# Designing a minibinder against Azospirillum lysozyme

The target is lysozyme from Azospirillum: MTTTPSGAAKPRDIHPDALALVRHSEGLYLKAYLCPAGVPTIGYGHTAGVRMGQTINGLQAEVFLRADMAEAAAAVDRLVKVPLTDLQRGALASFVFNLGAGALRDSTLLRLLNQGDYAGAAGQFGRWVFATVDGKKVELEGLKKRRAAEANLFATS

The starting minibinder has 85 residues: DDFEKELKELKDFFKWTMDSIVDLYLKNGKDKKIEKRLERLFDAVEEVFEEVRARYPNADRKLYRILKKFLKRLRKAIKKLFEED

The two are predicted to dock like this:
Amino acid sequence: MTTTPSGAAKPRDIHPDALALVRHSEGLYLKAYLCPAGVPTIGYGHTAGVRMGQTINGLQAEVFLRADMAEAAAAVDRLVKVPLTDLQRGALASFVFNLGAGALRDSTLLRLLNQGDYAGAAGQFGRWVFATVDGKKVELEGLKKRRAAEANLFATS
Amino acid sequence: DDFEKELKELKDFFKWTMDSIVDLYLKNGKDKKIEKRLERLFDAVEEVFEEVRARYPNADRKLYRILKKFLKRLRKAIKKLFEED
């Protein structure tokens, strides 16, 4: 289990495998589009300040991804009260990136994790596979695959 | 060739970076949330810059050093603006 070195005040970097997971799951869009919820989106799932008609290049998409994942990881750091490896932190940051900090905050996953039950927490990722489609709660294969990949990163640490 | 393509991407990247920082600051003013977003933006820019530098070791080392120094100065200047309140 990896801990922050003594005397370090800087945030830890996001594990590359977590960034790769998010790149794969979100896909890369260099032109702004509307996500299913009607929110202007660009790059790898970036929404803040995005306007329809906006374009970016690949380097800009990477900046957005890393800044957004850093924000997600900061939320993980605030919410998780037990030690995390870099892979575990990255998996949770990916979860927060996709679902929001509130989802993690209110989850059984977080409760089990903060009790020291890492295995139980790993088993909770698979519950987060639903989206609202045409007013109905539907289980999505894309979310199932994404949660499984996150659970694998979390458990493999 | 690959060098010229990389140079254009790098120049476009820095122009975009400048515009993004200015826009974020001007639209939102000075508060703690914006300062944190700017710090994360600077960190991400530095990470991407170092990745590009590592990927293309034959690129102009002097140009990378100048741009890195410029980013450091800009970060310091923005930080000072938040401290003036």
């Amino acid at each position: 289990m990896t801990t922050t070195p003594s005397g370090a005040a800087k945030p830890r970097d996001i594990h590359p495998d977590a960034l790769a997971l998010v790149r794969h799951s979100e896909g890369l869009y260099l032109k702004a589009y509307l996500c299913p919820a009607g929110v202007p989106t660009i790059g790898y799932g970036h929404t803040a300040g995005v306007r329809m008609g906006q374009t970016i290049n690949g380097l800009q998409a990477e900046v957005f991804l890393r800044a957004d994942m850093a924000e997600a990881a900061a939320a993980v750091d605030r919410l998780v009260k037990v030690p995390l490896t870099d892979l575990q932190r990255g998996a949770l940051a990916s979860f927060v990136f996709n679902l929001g900090a509130g989802a993690l905050r209110d989850s059984t996953l977080l409760r089990l994790l903060n009790q020291g039950d890492y295995a139980g927490a790993a088993g909770q990722f698979g519950r987060w596979v639903f989206a609202t489609v045409d007013g109905k709660k539907v289980e999505l294969e894309g979310l199932k695959k994404r949660r499984a990949a996150e659970a694998n990163l979390f458990a493999t640490s | 060739d690959d060098f010229e393509k990389e140079l254009k991407e790098l120049k476009d990247f820095f122009k975009w970076t400048m515009d993004s920082i200015v826009d974020l600051y001007l639209k939102n003013g000075k508060d703690k949330k914006i300062e944190k977003r700017l710090e994360r933006l600077f960190d991400a820019v530095e990470e991407v810059f170092e990745e590009v530098r590592a990927r293309y070791p034959n690129a102009d080392r002097k140009l990378y050093r100048i741009l890195k120094k410029f980013l450091k100065r800009l970060r310091k200047a923005i930080k000072k603006l938040f401290e003036e309140d």

Every structure and every effect on binding described here comes from computation, not from experiment.

## The binder's second helix

The first candidate carries two mutations in the binder's second helix, p.Glu47Lys and p.Val48Ile. Glu47 sits near the like-charged target Asp13, while Val48 rests against target Leu59, Glu62, Val63 and Arg66. Predicted binding is far weaker, with no reliable bound arrangement, so the starting design remains the parent sequence. Isoleucine may crowd a snug site, or lysine may be repelled by target Arg66.

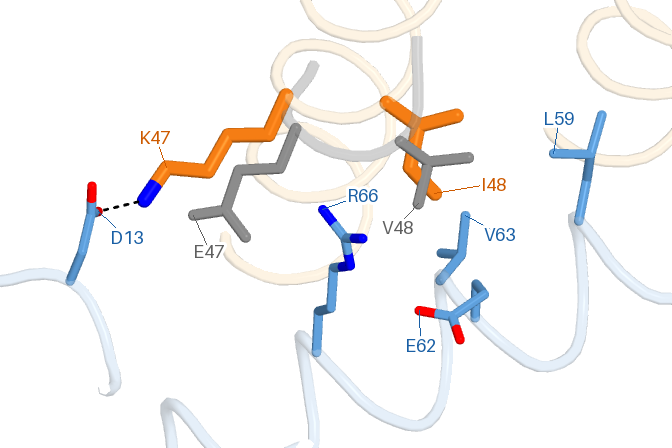
Binder mutations p.Glu47Lys and p.Val48Ile near target Asp13, Leu59, Glu62, Val63 and Arg66, with old side chains in gray, new ones in orange and target residues in blue. These views use one predicted model apiece and draw its polar contacts as dashes; a bond that most other predictions lack is treated as absent in the text.

Next come p.Arg40Lys and p.Ala44Thr. Binder Arg40 lies against target Ala70 and Glu71, and binder Ala44 against target Val63, Arg66 and Ala67. The predicted loss is large, and both are dropped. The model cannot place this binder with confidence, perhaps because branched threonine needs more room than the target helix leaves.

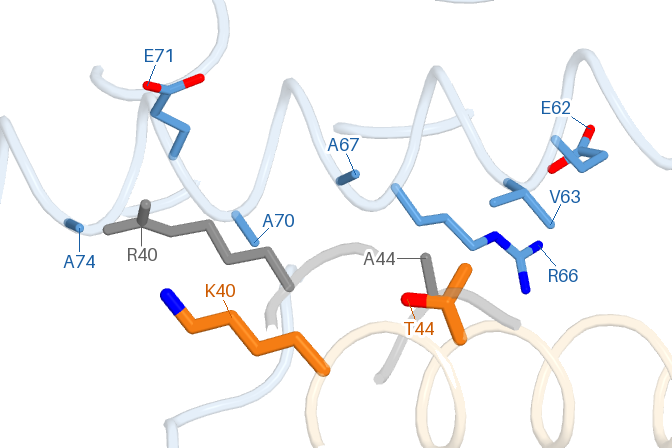
Mutations p.Arg40Lys and p.Ala44Thr opposite target Val63, Arg66, Ala67, Ala70 and Glu71.

Another candidate combines p.Phe13Ser, p.Ala44Val and p.Glu47Tyr. Phe13, on the binder's first helix, covers target Leu59 and Val63; Ala44 also meets that valine, and Glu47 neighbours target Asp13. This is a much poorer predicted binder and is discarded. No dependable complex emerges, and lost aromatic packing or added bulk on the second helix could each be responsible.

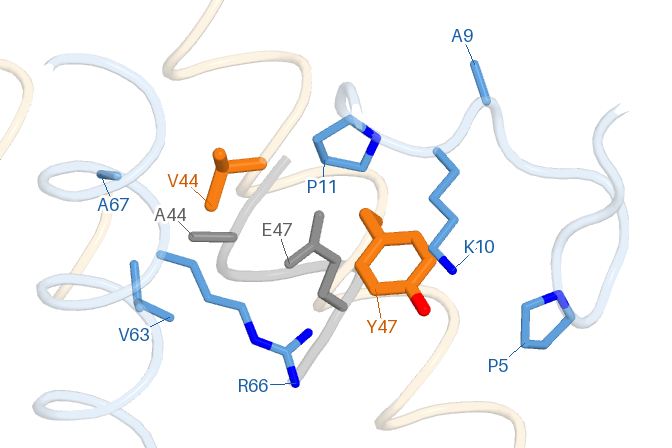
Mutations p.Ala44Val and p.Glu47Tyr with target residues including Pro11, Val63, Arg66 and Ala67.

## Around target Arg66 and Pro11

The pair p.Glu47Ser and p.Glu51Asp changes two binder glutamates, the first near target Asp13 and the second in a salt bridge with target Arg66. The modelled interface improves, and this becomes the parent sequence. Ser47 now hydrogen-bonds to target Arg66, while Asp51 keeps the salt bridge with a shorter side chain. Exchanging a repulsion for a hydrogen bond probably helps, although the two mutations' effects cannot be separated.

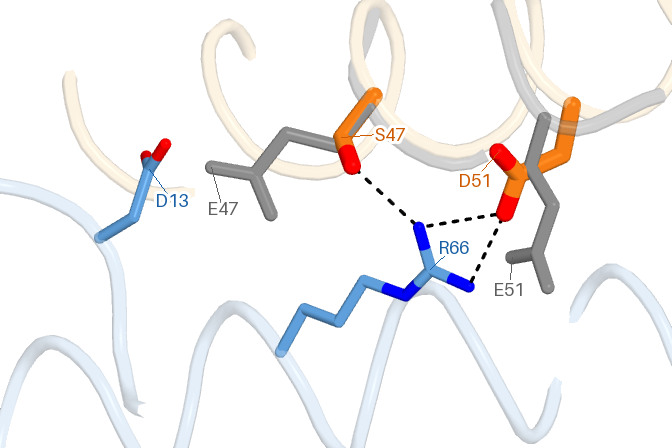
Mutations p.Glu47Ser and p.Glu51Asp beside target Asp13 and Arg66.

On this parent sequence, p.Ala44Gly removes the methyl group facing target Val63, Arg66 and Ala67, and p.Asp51Asn neutralizes the partner of target Arg66. By the model, the candidate is far less likely to bind, and it is set aside. It finds no convincing placement. Glycine offers less packing and favors helices less than alanine, and asparagine cannot form a salt bridge, so either may contribute.

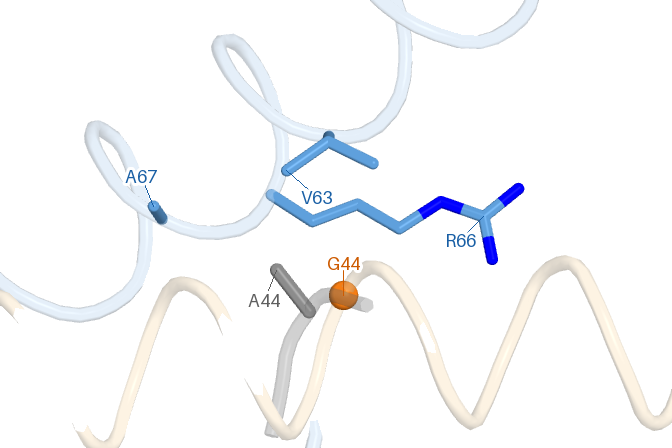
Mutation p.Ala44Gly, laid onto the parent's pose, with target Val63, Arg66 and Ala67.

In the candidate with p.Leu41Met and p.Asp43Gln, the original Leu41 only grazes target Val63 and Ala67, and Asp43 has no consistent partner. Predicted binding is essentially unchanged, so the parent sequence stays. Met41 is as peripheral as the leucine, and Gln43 reaches target Pro11, in a loop. An added contact need not bring a net gain.

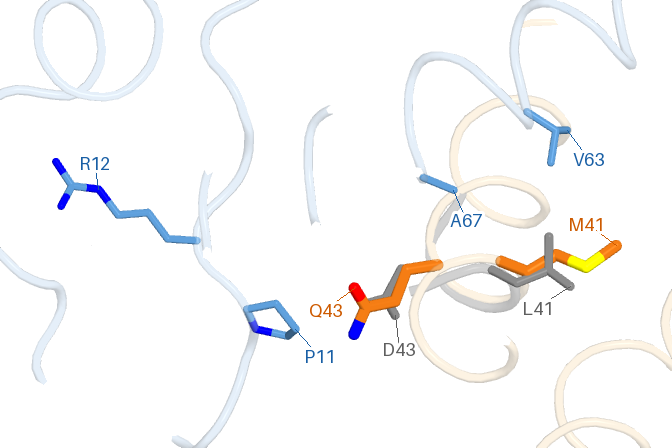
Mutations p.Leu41Met and p.Asp43Gln with target Pro11, Arg12, Val63 and Ala67.

The mutations p.Ser20Leu, on the first helix, and p.Asp43Asn, on the second, replace residues that make no lasting contact with the target. Predicted binding is stronger, and both join the parent sequence. Leu20 settles against target Phe64 and Asn43 against target Pro11. Leucine suits an aromatic surface, and a neutral amide may lie against proline more readily than a charged carboxylate, but neither can take sole credit.

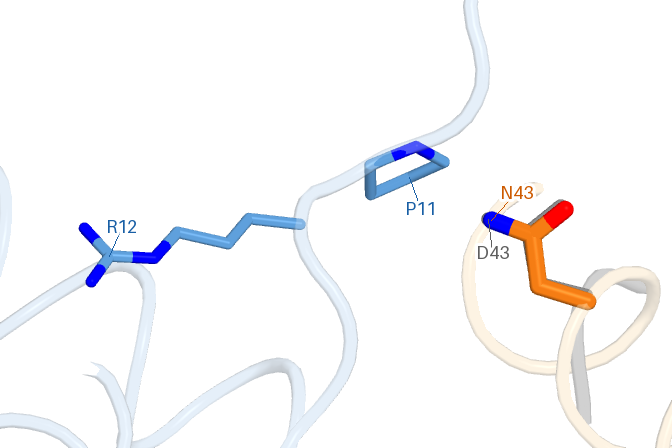
Mutation p.Asp43Asn next to target Pro11 and Arg12.

## Along the target helix from Leu59 to Glu71

With p.Glu9Lys and p.Arg55Ala, both sites lie near target Leu59: binder Glu9 leans on it and Arg55 just brushes it. The result is a predicted loss, and neither is kept. Lys9 scarcely reaches the leucine, Ala55 has no regular contact, and binder Leu20 loses target Phe64. Reduced packing in both places is a plausible cause.

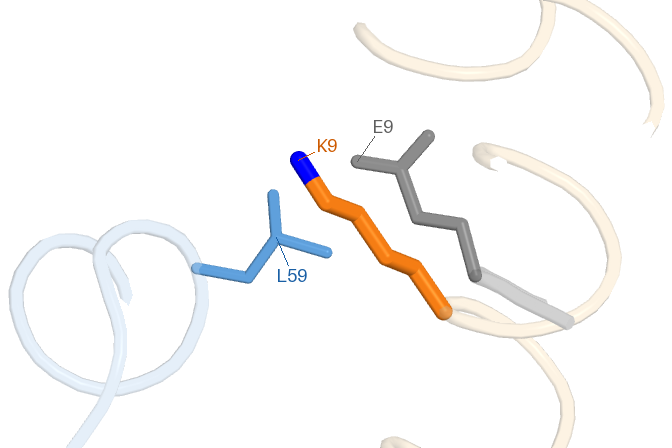
Mutation p.Glu9Lys beside target Leu59.

The next candidate has p.Asn43Ser, at the contact with target Pro11, and p.Val48Asp, at the contact with target Leu59, Glu62, Val63 and Arg66. The modelled interface deteriorates sharply, and the parent sequence stands. No trustworthy pose remains. A likely liability is aspartate, which puts a negative charge against hydrophobic side chains and near target Glu62, though the shorter serine may also cost packing.

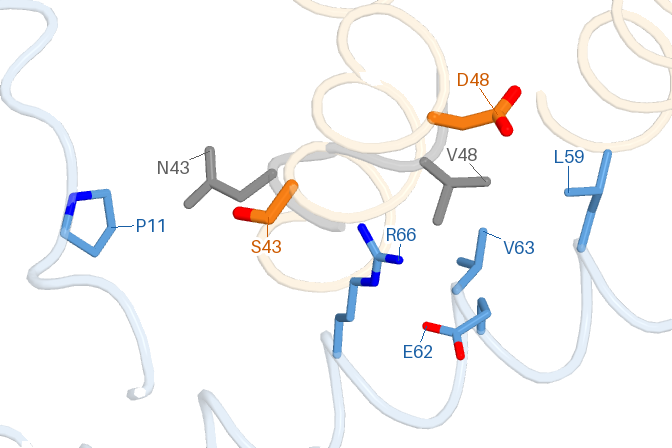
Mutations p.Asn43Ser and p.Val48Asp, laid onto the parent's pose, with target Pro11, Leu59, Glu62, Val63 and Arg66.

Now consider p.Leu38Ala, p.Arg40Asn and p.Leu41Ile. Leu38 has no stable target contact, and Leu41 skims target Val63 and Ala67. Arg40 meets target Ala70 and Glu71 but also lies near the positive target Arg78. The candidate is a better predicted binder and becomes the parent sequence.

Asn40 fits against target Ala67 and Ala70, while Ala38 and Ile41 add no contacts. Elsewhere, binder Arg37 gains a salt bridge to target Glu71 and Phe13 reaches target Gln60, although binder Val52 leaves target Leu59. Removing Arg40 may relieve repulsion and free the glutamate for Arg37, but the other mutations could also adjust the binder's own packing.

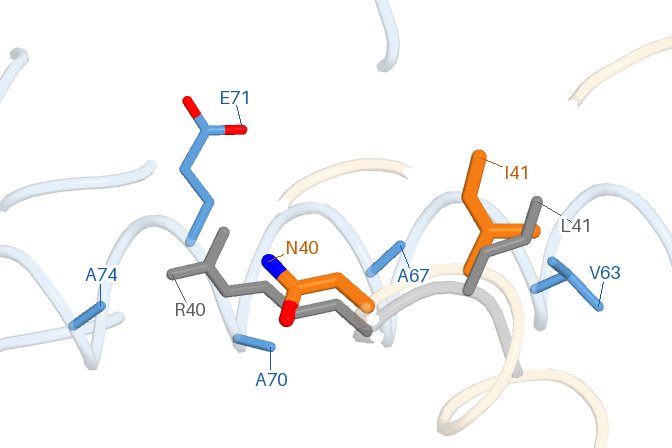
Mutations p.Arg40Asn and p.Leu41Ile facing target Val63, Ala67, Ala70, Glu71 and Ala74.

## The polar contacts and their surroundings

The mutations p.Ser47Tyr and p.Glu50Lys replace a serine that hydrogen-bonds to target Arg66 and a glutamate with no settled partner. Predicted binding is much weaker, and both are dropped. Tyr47 hydrogen-bonds to target Asp13 and lies against target Arg66, but the binder shifts. Its Asp51 and Val48 both lose that arginine, and Ala44 loses target Ala67. The large ring may make its new contacts at the expense of existing ones, with the charge reversal possibly contributing.

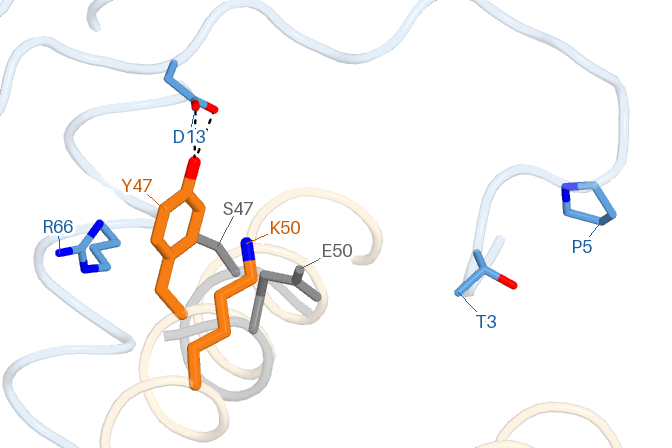
Mutations p.Ser47Tyr and p.Glu50Lys with target Thr3, Pro5, Asp13 and Arg66.

Another combination is p.Arg37Gly, p.Asn40His and p.Asp51Asn. Arg37 and Asp51 form salt bridges with target Glu71 and Arg66 respectively, and Asn40 touches target Ala67 and Ala70. A large predicted loss leaves the parent sequence in place. His40 keeps those alanine contacts and adds target Glu71, but both bridges vanish. Target Arg66 also loses binder Val48 and its backbone hydrogen bond with binder Ser47, suggesting that Asp51 helps position it for several partners.

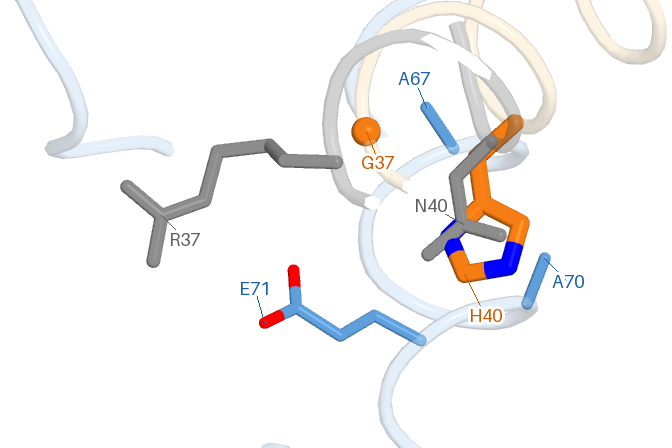
Mutations p.Arg37Gly and p.Asn40His opposite target Ala67, Ala70 and Glu71.

The candidate with p.Arg37Gln and p.Glu84Lys changes the partner of target Glu71 and a binder loop residue without regular target contact. The model rates it about as likely to bind as the parent sequence, which is retained. Gln37 only brushes the glutamate, so this salt bridge appears dispensable, unless Lys84 compensates indirectly.

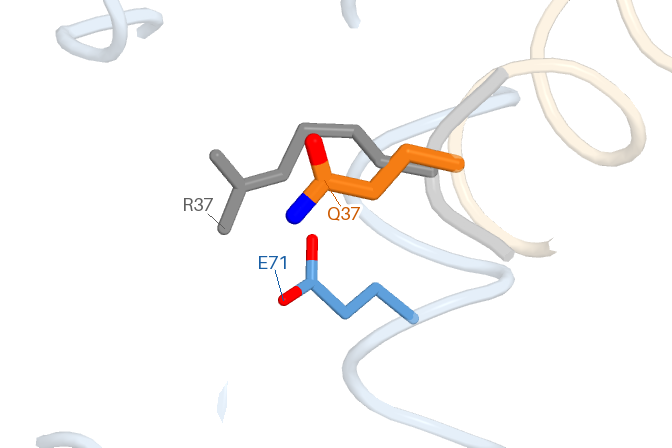
Mutation p.Arg37Gln beside target Glu71.

The same bridging arginine changes in p.Arg37Met, paired with p.Glu50Arg at a position lacking a steady partner. The modelled interface deteriorates, and neither is carried forward. Met37 does not engage the target, Arg50 grazes target Asp13, and the binder sits differently. Since the bridge could be lost at little cost with glutamine, the methionine itself or the charge reversal at position 50 is the likelier cause.

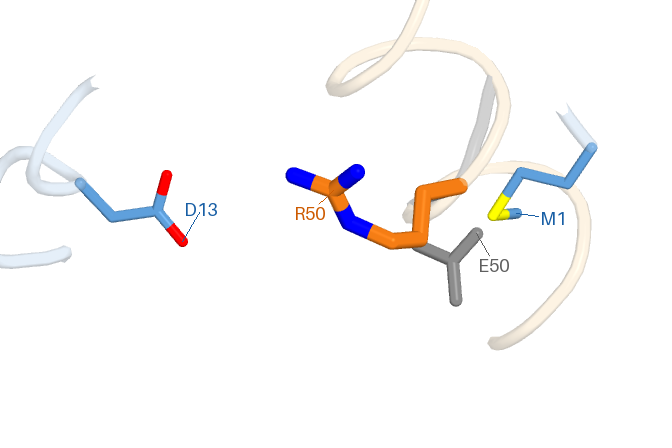
Mutation p.Glu50Arg near target Met1 and Asp13, with the parent binder laid onto the new pose.

Next are p.Leu20Phe, p.Asn43Phe and p.Glu50Asn. Leu20 contacts target Phe64, Asn43 contacts target Pro11, and Glu50 has no consistent contact. This is a poorer predicted binder and is not adopted. Phe20 retains target Phe64, and Phe43 spreads over target Thr4, Lys10 and Pro11. Binder Glu39 gains a hydrogen bond to target Ser6, and Ile41 closes onto target Val63 and Ala67, but binder Trp16 loses that valine. The contacts do not readily explain the outcome, unless this loss outweighs the additions.

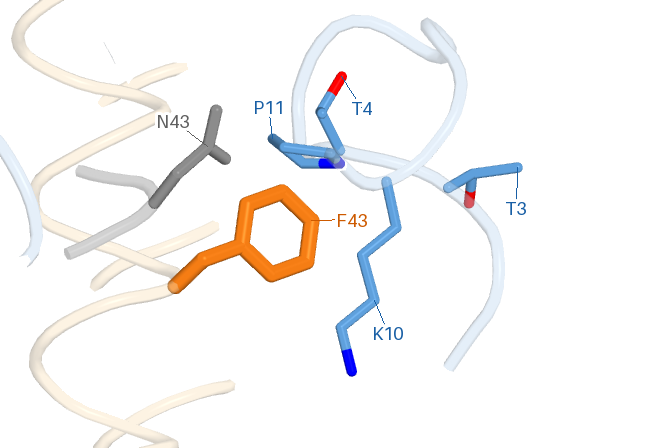
Mutation p.Asn43Phe with target Thr3, Thr4, Lys10 and Pro11.

The set p.Arg37Phe, p.Asn40Ser and p.Ala44Asp alters, respectively, the bridge to target Glu71, the contact with target Ala67 and Ala70, and the methyl group against target Val63, Arg66 and Ala67. Predicted binding is far weaker, and all are discarded. The model settles on no reliable complex. Aspartate is a natural suspect, being both larger than alanine and charged, though its effect is not isolated.

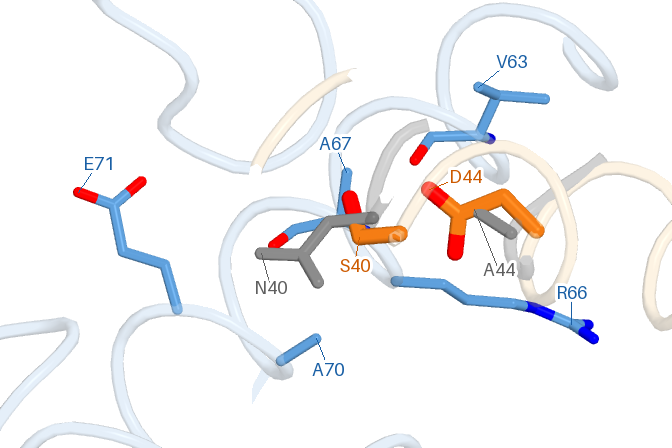
Mutations p.Asn40Ser and p.Ala44Asp, laid onto the parent's pose, with target Val63, Arg66, Ala67, Ala70 and Glu71.

With p.Leu20Met, p.Arg37Lys and p.Asp51Gln, the partners of target Phe64, Glu71 and Arg66 all change. The candidate is less likely to bind, by the model, and the parent sequence stays. Met20 and Lys37 preserve their predecessors' contacts, but Gln51 only skims target Arg23, Glu62 and Arg66. Binder Ser47 now touches target Arg66 without hydrogen bonds, and Val48 loses it. This again points to the negative charge at binder position 51.

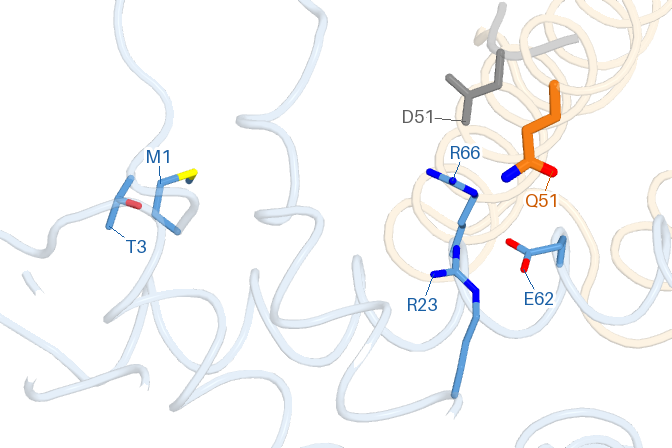
Mutation p.Asp51Gln with target residues including Arg23, Glu62 and Arg66.

## The interface as a whole

The best design carries p.Ser20Leu, p.Leu38Ala, p.Arg40Asn, p.Leu41Ile, p.Asp43Asn, p.Glu47Ser and p.Glu51Asp. Its predicted binding is far stronger than that of the starting design, and its interface is modelled with confidence.

Its sequence is: DDFEKELKELKDFFKWTMDLIVDLYLKNGKDKKIEKRAENIFNAVESVFEDVRARYPNADRKLYRILKKFLKRLRKAIKKLFEED

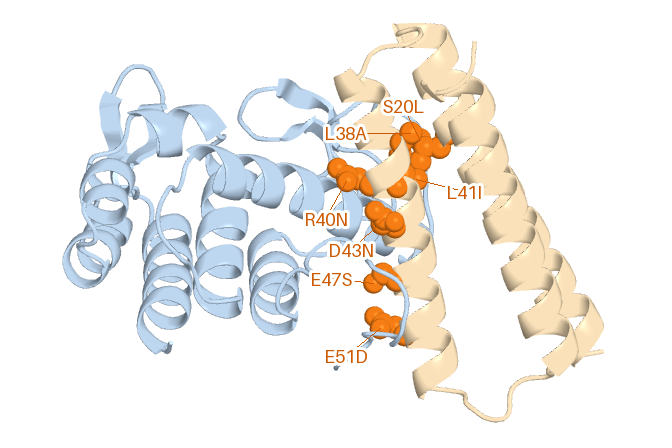
The whole final complex, with the target in pale blue, the binder in pale orange and side chains that differ from the start as orange spheres.

The predictions favor a binder that covers the target helix from Leu59 to Glu71 with closely fitting hydrophobic side chains. On the binder's first helix, aromatic Phe13 and Trp16, joined by Leu20, cover target Leu59, Gln60, Val63 and Phe64. On the second, Ala44 and Val45 meet target Val63, while Val48 lies against target Glu62 and Arg66. Alanine at 44 and valine at 48 appear especially worth keeping: every candidate replacing either suffers a large predicted loss, although each also carries other mutations.

Around target Arg66, the predictions favor a small hydrogen-bonding residue at binder position 47 and a carboxylate at 51, here serine and aspartate. Neutral asparagines suit binder position 40, against target Ala67 and Ala70, and position 43, against target Pro11. The bridge from binder Arg37 to target Glu71 seems optional.

The computed results argue against glycine or anything larger than alanine at binder position 44, extra bulk or charge at 48, lysine or tyrosine at 47, and neutral amides at 51. Replacing binder Glu50 also accompanies a predicted loss each time, though never as a lone mutation. New contacts toward the target's N-terminus bring no predicted benefit when contacts on its central binding helix are given up.